The target was the N-terminal MTTase domain of tRNA-2-methylthio-N(6)-dimethylallyladenosine synthase from Bifidobacterium longum. All structures and binding outcomes given here were computed by a structure prediction model; none was measured.

Target sequence: GVFHIHTLGCQMNVHDSERIAGVLEANGYVPATEDQINDNDLDLLVLNTCAVRENAAERMYGTIGRFNRVKLVRPNLQIAVGGCMAQLDRKKIADTAPWVSAVFGTKNIEDLPKLLDQNRA

Starting design, a 65-residue minibinder: NNLEREYKEFYRIYIMLYIELIEYKKNGDFEDEKQKRKYINKVEDYEFFKKMYKKVKKKYKKEIQ

Co-folded model of the target and the binder:
């Protein structure tokens, strides 16, 4: 499938984003072109979060909610949430946003393809 | 019909972000670093979804002509 990693926050987790991309590419995913991103022609959106800033949770949940509306018109779109915030608050994110297909932390990035293959179950 | 639904949903996202940005800009004290950072985040989120809205709008306008 076609994926895009959308990073929230100014403290760049470049290495985590590269690790996520590498794992996805090893599992048959292809990174989206800019046109595919702007057309929202994606199979997977990965939200890479940062936990450092005070408003990070508010921004994360707002973004998750907006993509929930996108899923209304793109029902095959899978959403995954990762990064530092997801590592800290995995259960809360899963409980608050059950439409998210995968919630994974910085310590289990390699589990992402398995979580996606399980259909958000 | 599906494209009309896409247009409406992306417009709704776009307009809410625009309204939030304008309200925050109008009432914000940007000498405060926390408020300035929150404003920058709102601009980033607005710009990201604005690009998606503009693409869907262009497709929809072409279809109804």

The starting design laid two helices against the target. On helix 1, Arg5, Glu6, Glu9 and Phe10 met target Val73 and its neighbors, with Glu6 salt-bridged to target Arg74 and Glu9 to target Arg69. Ile13 and Leu17 lay against target Arg66. On helix 2, Glu44 and Asp45 paired with target Arg59, and Asp45 also with target Arg66. Phe48, Phe49 and Met52 covered target Phe67, while Lys55 and Lys59 reached target Asp39. The site thus combined a basic stretch, a greasy patch and an acidic edge.

### Variant with p.Glu6Ala and p.Arg37His

With p.Glu6Ala and p.Arg37His engineered into the binder, the target was predicted to find it a far looser partner, and the starting design stayed the incumbent. Glu6, on helix 1, had lain against target Val73 and salt-bridged target Arg74. Arg37, on helix 2, sat near the like charge of target Arg53. The model could not place the variant reliably, so its new contacts are unknown. Alanine has no charge with which to replace the Glu6 salt bridge, which may have contributed, but the two mutations were not separated.

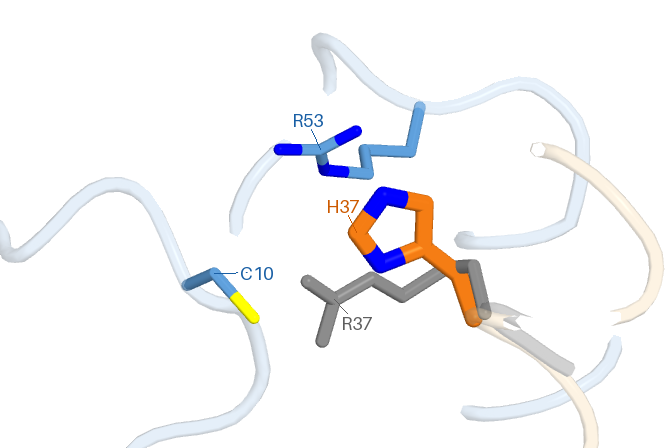
p.Arg37His near target Cys10 and Arg53, with the variant laid onto the incumbent's pose; the old side chain is gray, the new one orange and the target residues blue. Throughout, dashed lines are the polar contacts of just the one model drawn; the description keeps to bonds found in a majority of the models.

### Variant with p.Glu20Asp and p.Glu44Asn

Owing to p.Glu20Asp and p.Glu44Asn together, the complex was predicted to weaken greatly, and the incumbent was retained. Glu20, on helix 1, had made only marginal contact with target Arg66, whereas Glu44, on helix 2, formed a salt bridge with target Arg59. No dependable pose was obtained. Asparagine is polar but uncharged, so loss of the pairing with target Arg59 is a plausible part of the cause.

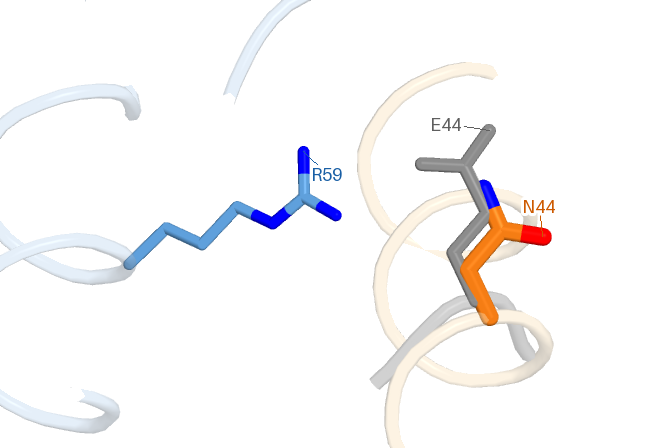
p.Glu44Asn beside target Arg59, with the variant laid onto the incumbent's pose.

### Variant with p.Arg12Glu and p.Glu20Asp

The affinity conferred by p.Arg12Glu and p.Glu20Asp was predicted to trail far behind that of the incumbent, which was kept. Arg12, on helix 1, had rested against target Arg69 despite their like charges, and Glu20 touched target Arg66 only lightly. By charge alone, glutamate should have suited target Arg69 better. The pose was again unreliable, and the earlier contacts do not explain the result.

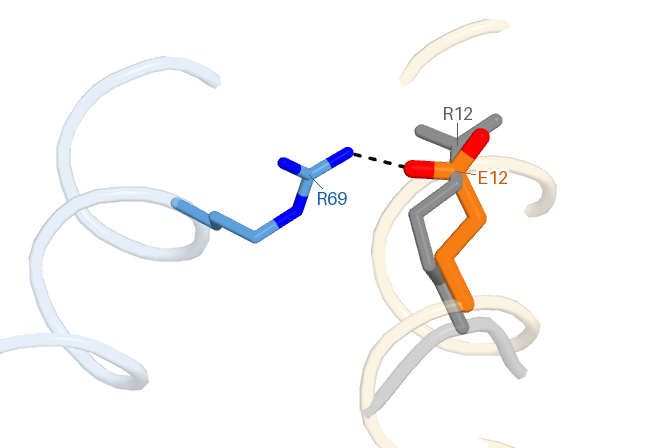
p.Arg12Glu beside target Arg69.

### Variant with p.Arg37Lys, p.Asn41Arg and p.Asp45Leu

The form carrying p.Arg37Lys, p.Asn41Arg and p.Asp45Leu was predicted to grip the target far less tightly, so the incumbent stood. All three positions are on helix 2. Arg37 lay near target Arg53, and its replacement kept the positive charge. Asn41 had hydrogen-bonded target Arg59, and Asp45 had salt-bridged target Arg59 and Arg66. The model gave no trustworthy placement. The mutations removed a negative charge and added a positive one opposite target arginines, a likely source of repulsion, though their separate effects are unknown.

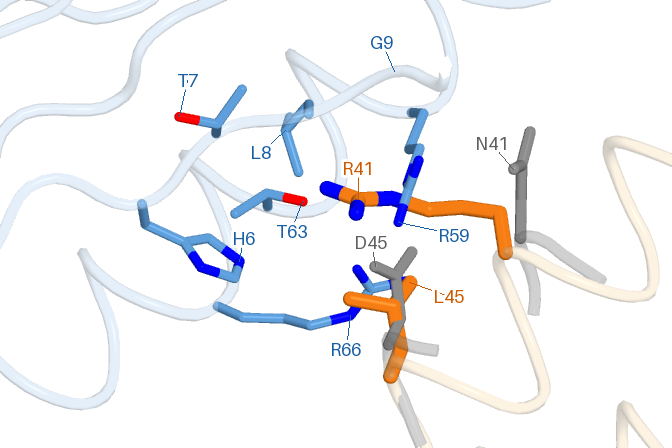
p.Asp45Leu and p.Asn41Arg near target His6, Thr7, Leu8, Gly9, Arg59, Thr63 and Arg66, with the variant laid onto the incumbent's pose.

### Variant with p.Glu44Lys and p.Lys55Arg

With p.Glu44Lys and p.Lys55Arg in place, the target was predicted to find the binder an essentially unchanged partner, and the incumbent was not replaced. Glu44 lost its salt bridge, leaving Lys44 with only a slight touch on target Arg59. Arg55, near the end of helix 2, kept the salt bridges to target Asp35 and Asp39 and the contact with target Asn38. Binder Lys51 also gained contact with target Asn38. The preserved positive charge at position 55 probably explains why that end held.

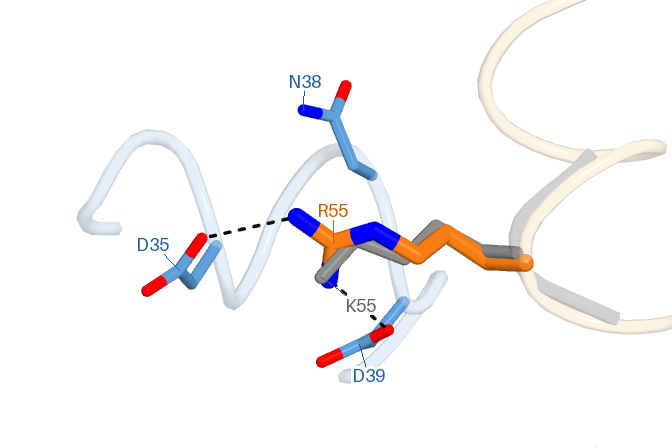
p.Lys55Arg beside target Asp35, Asn38 and Asp39.

### Variant with p.Arg5Met and p.Phe48Tyr

Owing to p.Arg5Met and p.Phe48Tyr, the complex was predicted to weaken greatly, and the incumbent remained. The Arg5 side chain, on helix 1, had hydrogen-bonded the backbone of target Leu72 and lain against target Val73. Phe48, on helix 2, had covered target His6 and Phe67. The variant's contacts could not be established. Methionine could not replace the arginine's hydrogen bond, which may have mattered, but the tyrosine's share is unresolved.

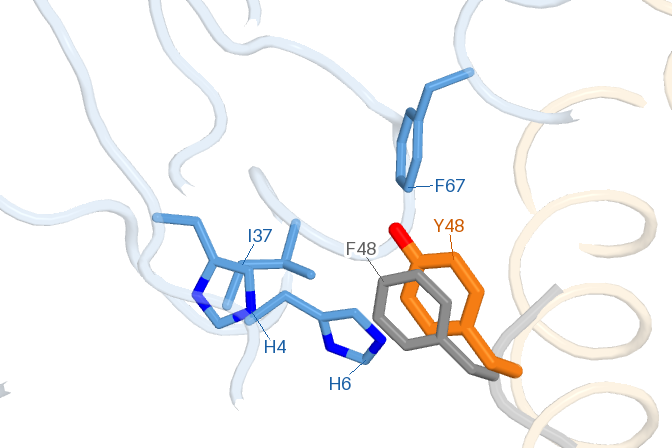
p.Phe48Tyr near target His4, His6, Ile37 and Phe67, with the variant laid onto the incumbent's pose.

### Variant with p.Ile40Glu and p.Lys55His

The affinity conferred by p.Ile40Glu and p.Lys55His was predicted to exceed that of the incumbent, and both mutations were carried forward. Position 40, on helix 2, had no steady target contact before or after. His55 gave up the lysine's salt bridges to target Asp35 and Asp39 but lay against target Asn38 and Asp39. Binder Arg12 no longer rested on target Arg69. These contacts do not clearly account for the gain, and the two mutations cannot be credited separately.

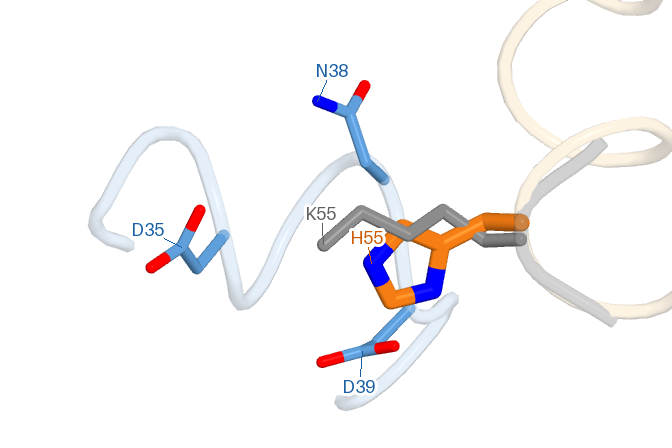
p.Lys55His beside target Asp35, Asn38 and Asp39.

### Variant with p.Arg12Leu, p.Phe49Tyr and p.His55Tyr

The form with p.Arg12Leu, p.Phe49Tyr and p.His55Tyr was predicted to grip the target far less tightly than the new incumbent, which was kept. Arg12 had been near the like charge of target Arg69, Phe49 had covered target Arg66 and Phe67, and His55 had lain against target Asn38 and Asp39. No reliable pose emerged. Tyrosine at position 49 brings a polar hydroxyl to a largely greasy contact, a possible penalty, but any of the three could have been responsible.

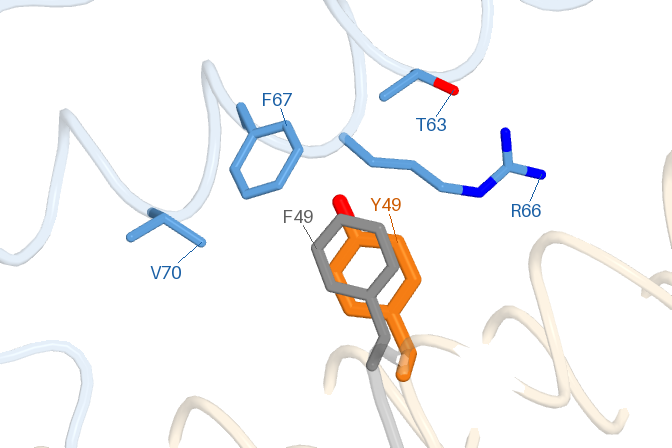
p.Phe49Tyr near target Thr63, Arg66, Phe67 and Val70.

### Variant with p.Lys38Met and p.Phe48Met

With p.Lys38Met and p.Phe48Met engineered in, the target was predicted to find the binder a looser partner, and the incumbent held its place. Lys38, on helix 2, had touched target Asn55 and salt-bridged target Glu58; Met38 kept only the first contact. Met48 still met target His6 and Phe67, as phenylalanine had. Binder Asp45 also lost its packing against target Arg59. The missing charge at position 38 is the clearest visible loss.

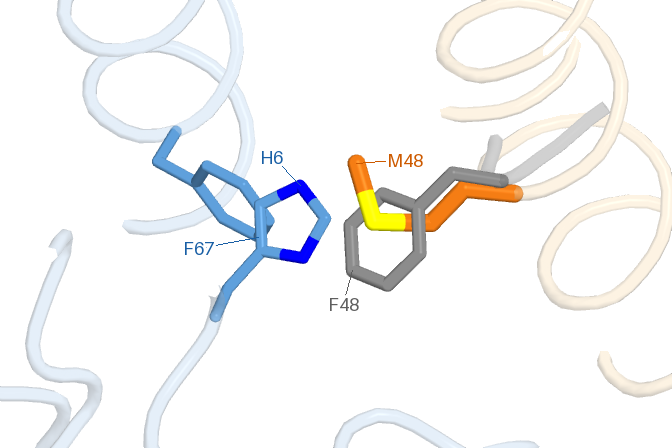
p.Phe48Met beside target His6 and Phe67.

### Variant with p.Glu20Tyr, p.Phe49Tyr and p.Lys59Tyr

Owing to p.Glu20Tyr, p.Phe49Tyr and p.Lys59Tyr, the complex was predicted to weaken greatly, and the incumbent was unchanged. In the incumbent, Glu20 salt-bridged target Arg66, Phe49 covered target Arg66 and Phe67, and Lys59, near the end of helix 2, salt-bridged target Asp39. The variant could not be positioned with confidence. Tyrosine supplies neither the negative charge of Glu20 nor the positive charge of Lys59, so lost pairings probably contributed.

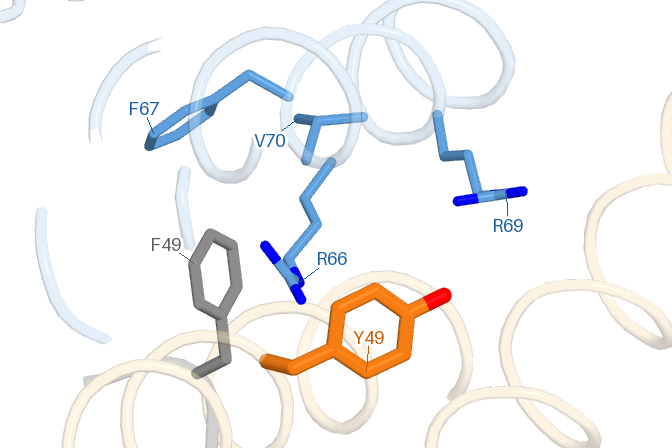
p.Phe49Tyr near target Arg66, Phe67, Arg69 and Val70.

### Variant with p.Asn41Phe, p.Met52Leu and p.Val56Thr

The affinity conferred by p.Asn41Phe, p.Met52Leu and p.Val56Thr was predicted to exceed that of the incumbent, and all three, on helix 2, were carried forward. Asn41 lost its hydrogen bond to target Arg59, but Phe41 lay across target Arg59, Gly62 and Arg66. Position 52 moved from target Asn40 and Phe67 to Asp39 and Asn40, and Thr56 lightly touched target Arg74.

The binder also shifted. Its Arg5 side chain hydrogen-bonded the backbone of target Val73, while Glu6 and Phe10 gained packing on target Arg74 and Val73, respectively. Arg12 moved away from the like charge of target Arg69, and Ile13 and Leu17 left target Arg66. The broader aromatic surface at position 41 may have helped, but the gain belongs to the three mutations jointly.

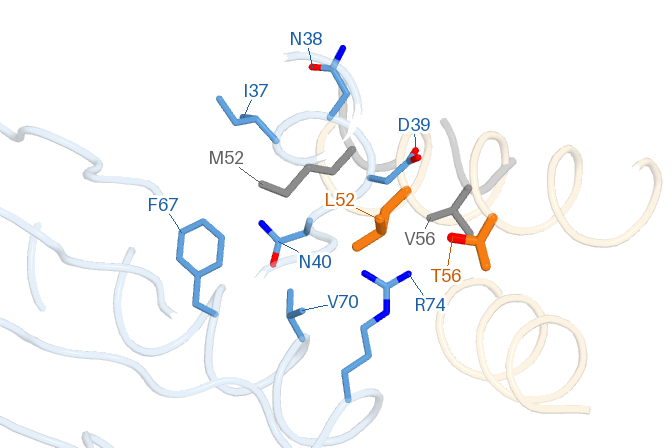
p.Met52Leu and p.Val56Thr near target Ile37, Asn38, Asp39, Asn40, Phe67, Val70 and Arg74.

### Variant with p.Glu6Arg, p.Phe41Met and p.Phe49Tyr

The form with p.Glu6Arg, p.Phe41Met and p.Phe49Tyr was predicted to grip the target far less tightly, leaving the incumbent in place. Glu6 had salt-bridged target Arg74 and packed on target Val73. Phe41 had covered target Arg59, Gly62 and Arg66, and Phe49 had lain over target Arg66, Arg69 and Val70. The new arrangement was not resolved. Arginine at position 6 would set like charge against target Arg74, a probable but not isolated cause.

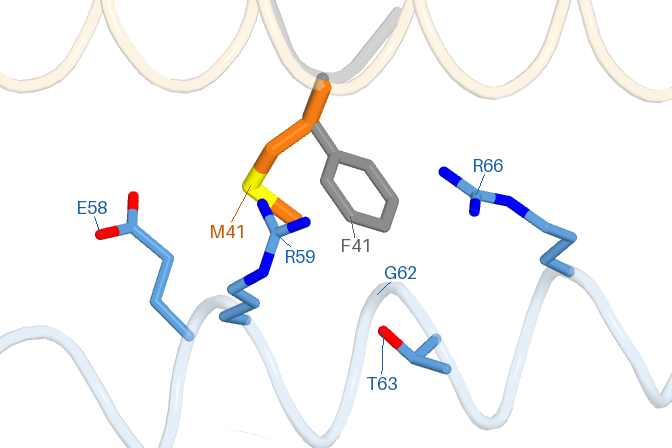
p.Phe41Met near target Glu58, Arg59, Gly62, Thr63 and Arg66, with the variant laid onto the incumbent's pose.

### Variant with p.Arg37Tyr and p.Asp45Gln

With p.Arg37Tyr and p.Asp45Gln introduced, the target was predicted to find the binder a looser partner, and the incumbent was retained. Arg37, now placed to salt-bridge target Glu58, became a tyrosine that kept only the contact with target Asn55. Asp45 had salt-bridged target Arg66 and Arg69; Gln45 merely brushed them and target Gly62. Phe41 also lost its contact with target Arg66. The removal of two charged side chains from opposite charges plausibly explains the drop.

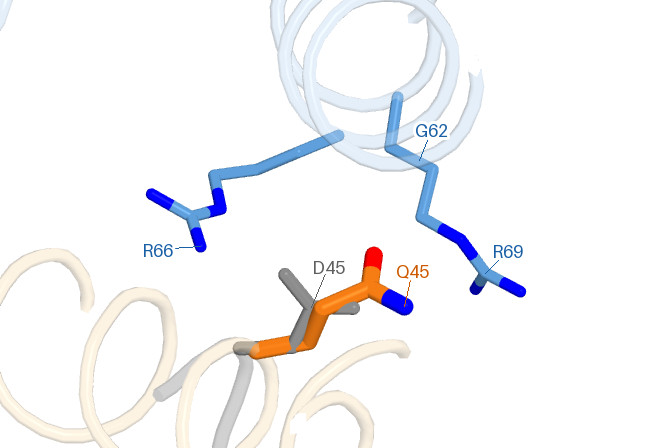
p.Asp45Gln beside target Gly62, Arg66 and Arg69.

### Variant with p.Phe41Thr and p.Phe48Gln

Owing to p.Phe41Thr and p.Phe48Gln, the complex was predicted to weaken greatly, so the incumbent stood. Thr41 held no steady contact where Phe41 had covered target Arg59, Gly62 and Arg66. Gln48 kept target Arg66 but lost target Phe67 and Val70. Asp45 gained packing on target Arg66, while Glu44 lost its salt bridge to target Arg59. Replacing two large aromatic side chains with smaller or more polar ones probably stripped away greasy contact.

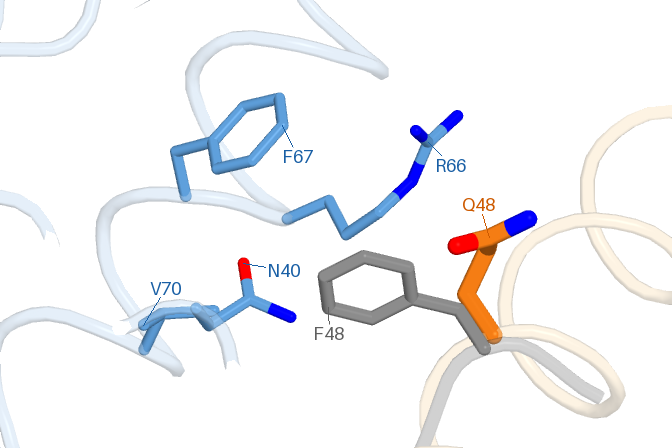
p.Phe48Gln near target Asn40, Arg66, Phe67 and Val70.

### Variant with p.Leu17Glu, p.Arg37Tyr and p.Phe48Trp

The affinity conferred by p.Leu17Glu, p.Arg37Tyr and p.Phe48Trp was predicted to trail far behind that of the incumbent, which was kept. Leu17 had only grazed target Arg69, Arg37 had salt-bridged target Glu58, and Phe48 had covered target Arg66, Phe67 and Val70. The variant had no dependable pose. Tryptophan is aromatic but bulkier than phenylalanine, so crowding is possible; loss of the Arg37 charge is another candidate.

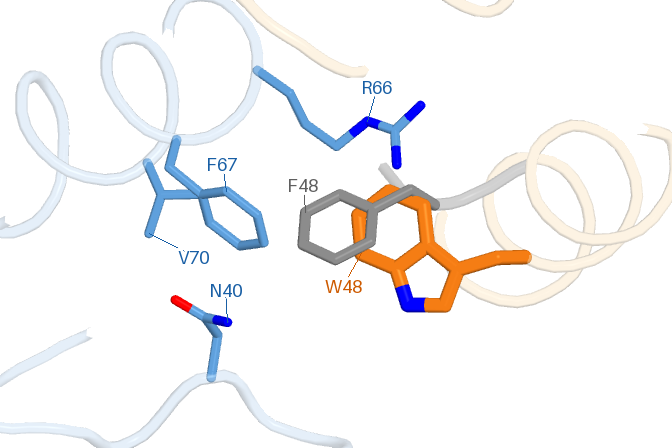
p.Phe48Trp near target Asn40, Arg66, Phe67 and Val70, with the variant laid onto the incumbent's pose.

### Variant with p.Glu6Lys and p.Glu9Ser

The form with p.Glu6Lys and p.Glu9Ser was predicted to grip the target far less tightly, and the incumbent was unchanged. Lys6 exchanged the salt bridge with target Arg74 for one with target Asp41, leaving like charges close together at Arg74. Both positions still met target Val73. His55 gained contact with target Asn38, but Arg5 lost its hydrogen bond to the backbone of target Val73, and Phe10 lost target Arg74. Repulsion between Lys6 and target Arg74 probably contributed.

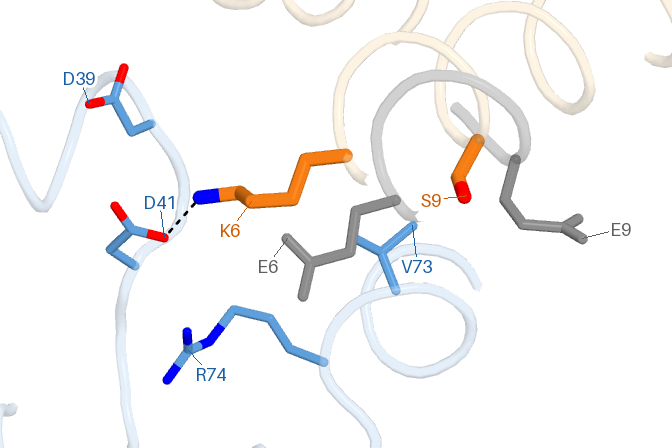
p.Glu6Lys and p.Glu9Ser near target Asp39, Asp41, Val73 and Arg74.

### Variant with p.Glu6Leu, p.Arg37Leu and p.Glu44Asp

With p.Glu6Leu, p.Arg37Leu and p.Glu44Asp engineered into the binder, the target was predicted to find it a far looser partner, and the incumbent remained. Glu6 had salt-bridged target Arg74, Arg37 target Glu58, and Glu44 target Arg59 and Arg66. No reliable pose was found. Leucine cannot form salt bridges, so two were necessarily lost; Asp44 kept its charge on a shorter side chain, and its effect is unclear.

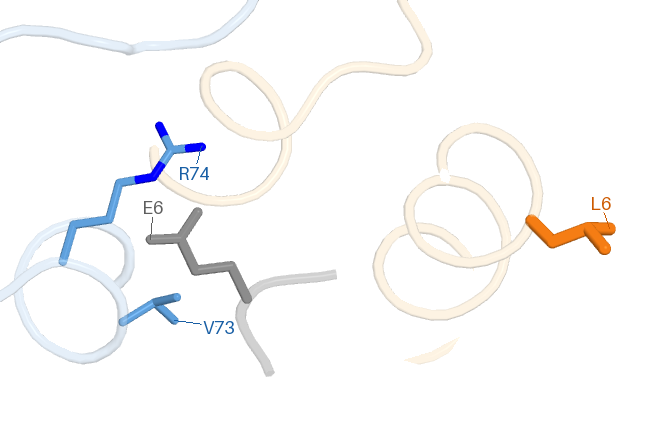
p.Glu6Leu near target Val73 and Arg74, with the variant laid onto the incumbent's pose.

### Final design and what the target favored

The best design was the variant carrying p.Ile40Glu, p.Asn41Phe, p.Met52Leu, p.Lys55His and p.Val56Thr relative to the start. It was predicted to bind far more strongly than the starting design.

Final sequence: NNLEREYKEFYRIYIMLYIELIEYKKNGDFEDEKQKRKYEFKVEDYEFFKKLYKHTKKKYKKEIQ

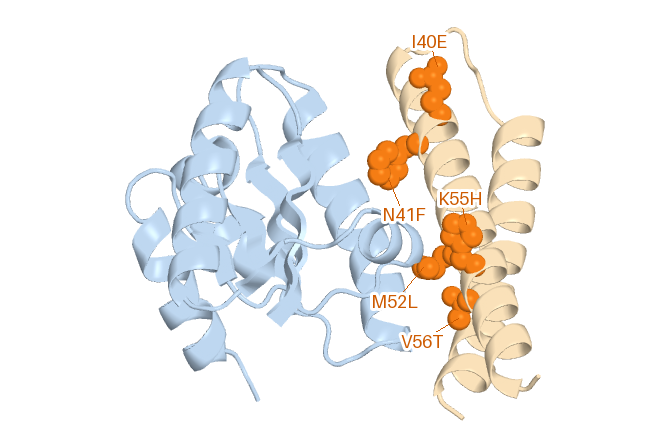
The whole final complex, with the target pale blue, the binder pale orange and the side chains that differ from the start shown as orange spheres.

The predictions favored a binder that matched the target's charges around an aromatic center. Glutamate at position 6 faced target Arg74, and every variant replacing it, whether with alanine, arginine, lysine or leucine, fell far behind, though always alongside other mutations. Arg5 added a side-chain hydrogen bond to the target backbone. Asp45 suited target Arg66 and Arg69, and both replacements tried there accompanied losses. Glu44 also paired with target arginines, but the evidence was weaker, since lysine was tolerated there in the starting context.

Phenylalanines at positions 41, 48 and 49 formed the center, over target Arg59, Gly62, Arg66, Phe67, Arg69 and Val70. No substitution of Phe48 or Phe49 gave an improvement. Tyrosine at position 49 appeared in three much weaker variants, never alone, so caution is warranted rather than certainty.

At the edges, Arg37 suited target Glu58 in the final pose, and Lys59 suited target Asp39 and Asp41. Position 55 accepted arginine with little change and histidine within an improved pair. In the final design His55 hydrogen-bonded target Asp39, and Leu52 lay nearby against target Asp39 and Asn40. The predictions therefore favor keeping acids opposite the target's arginines, basic or hydrogen-bonding groups opposite its acids, and phenylalanine across the middle. They advise against placing positive charge near target Arg74 or trimming the aromatic center. Because mutations were always tested in groups, the contribution of each remains an inference.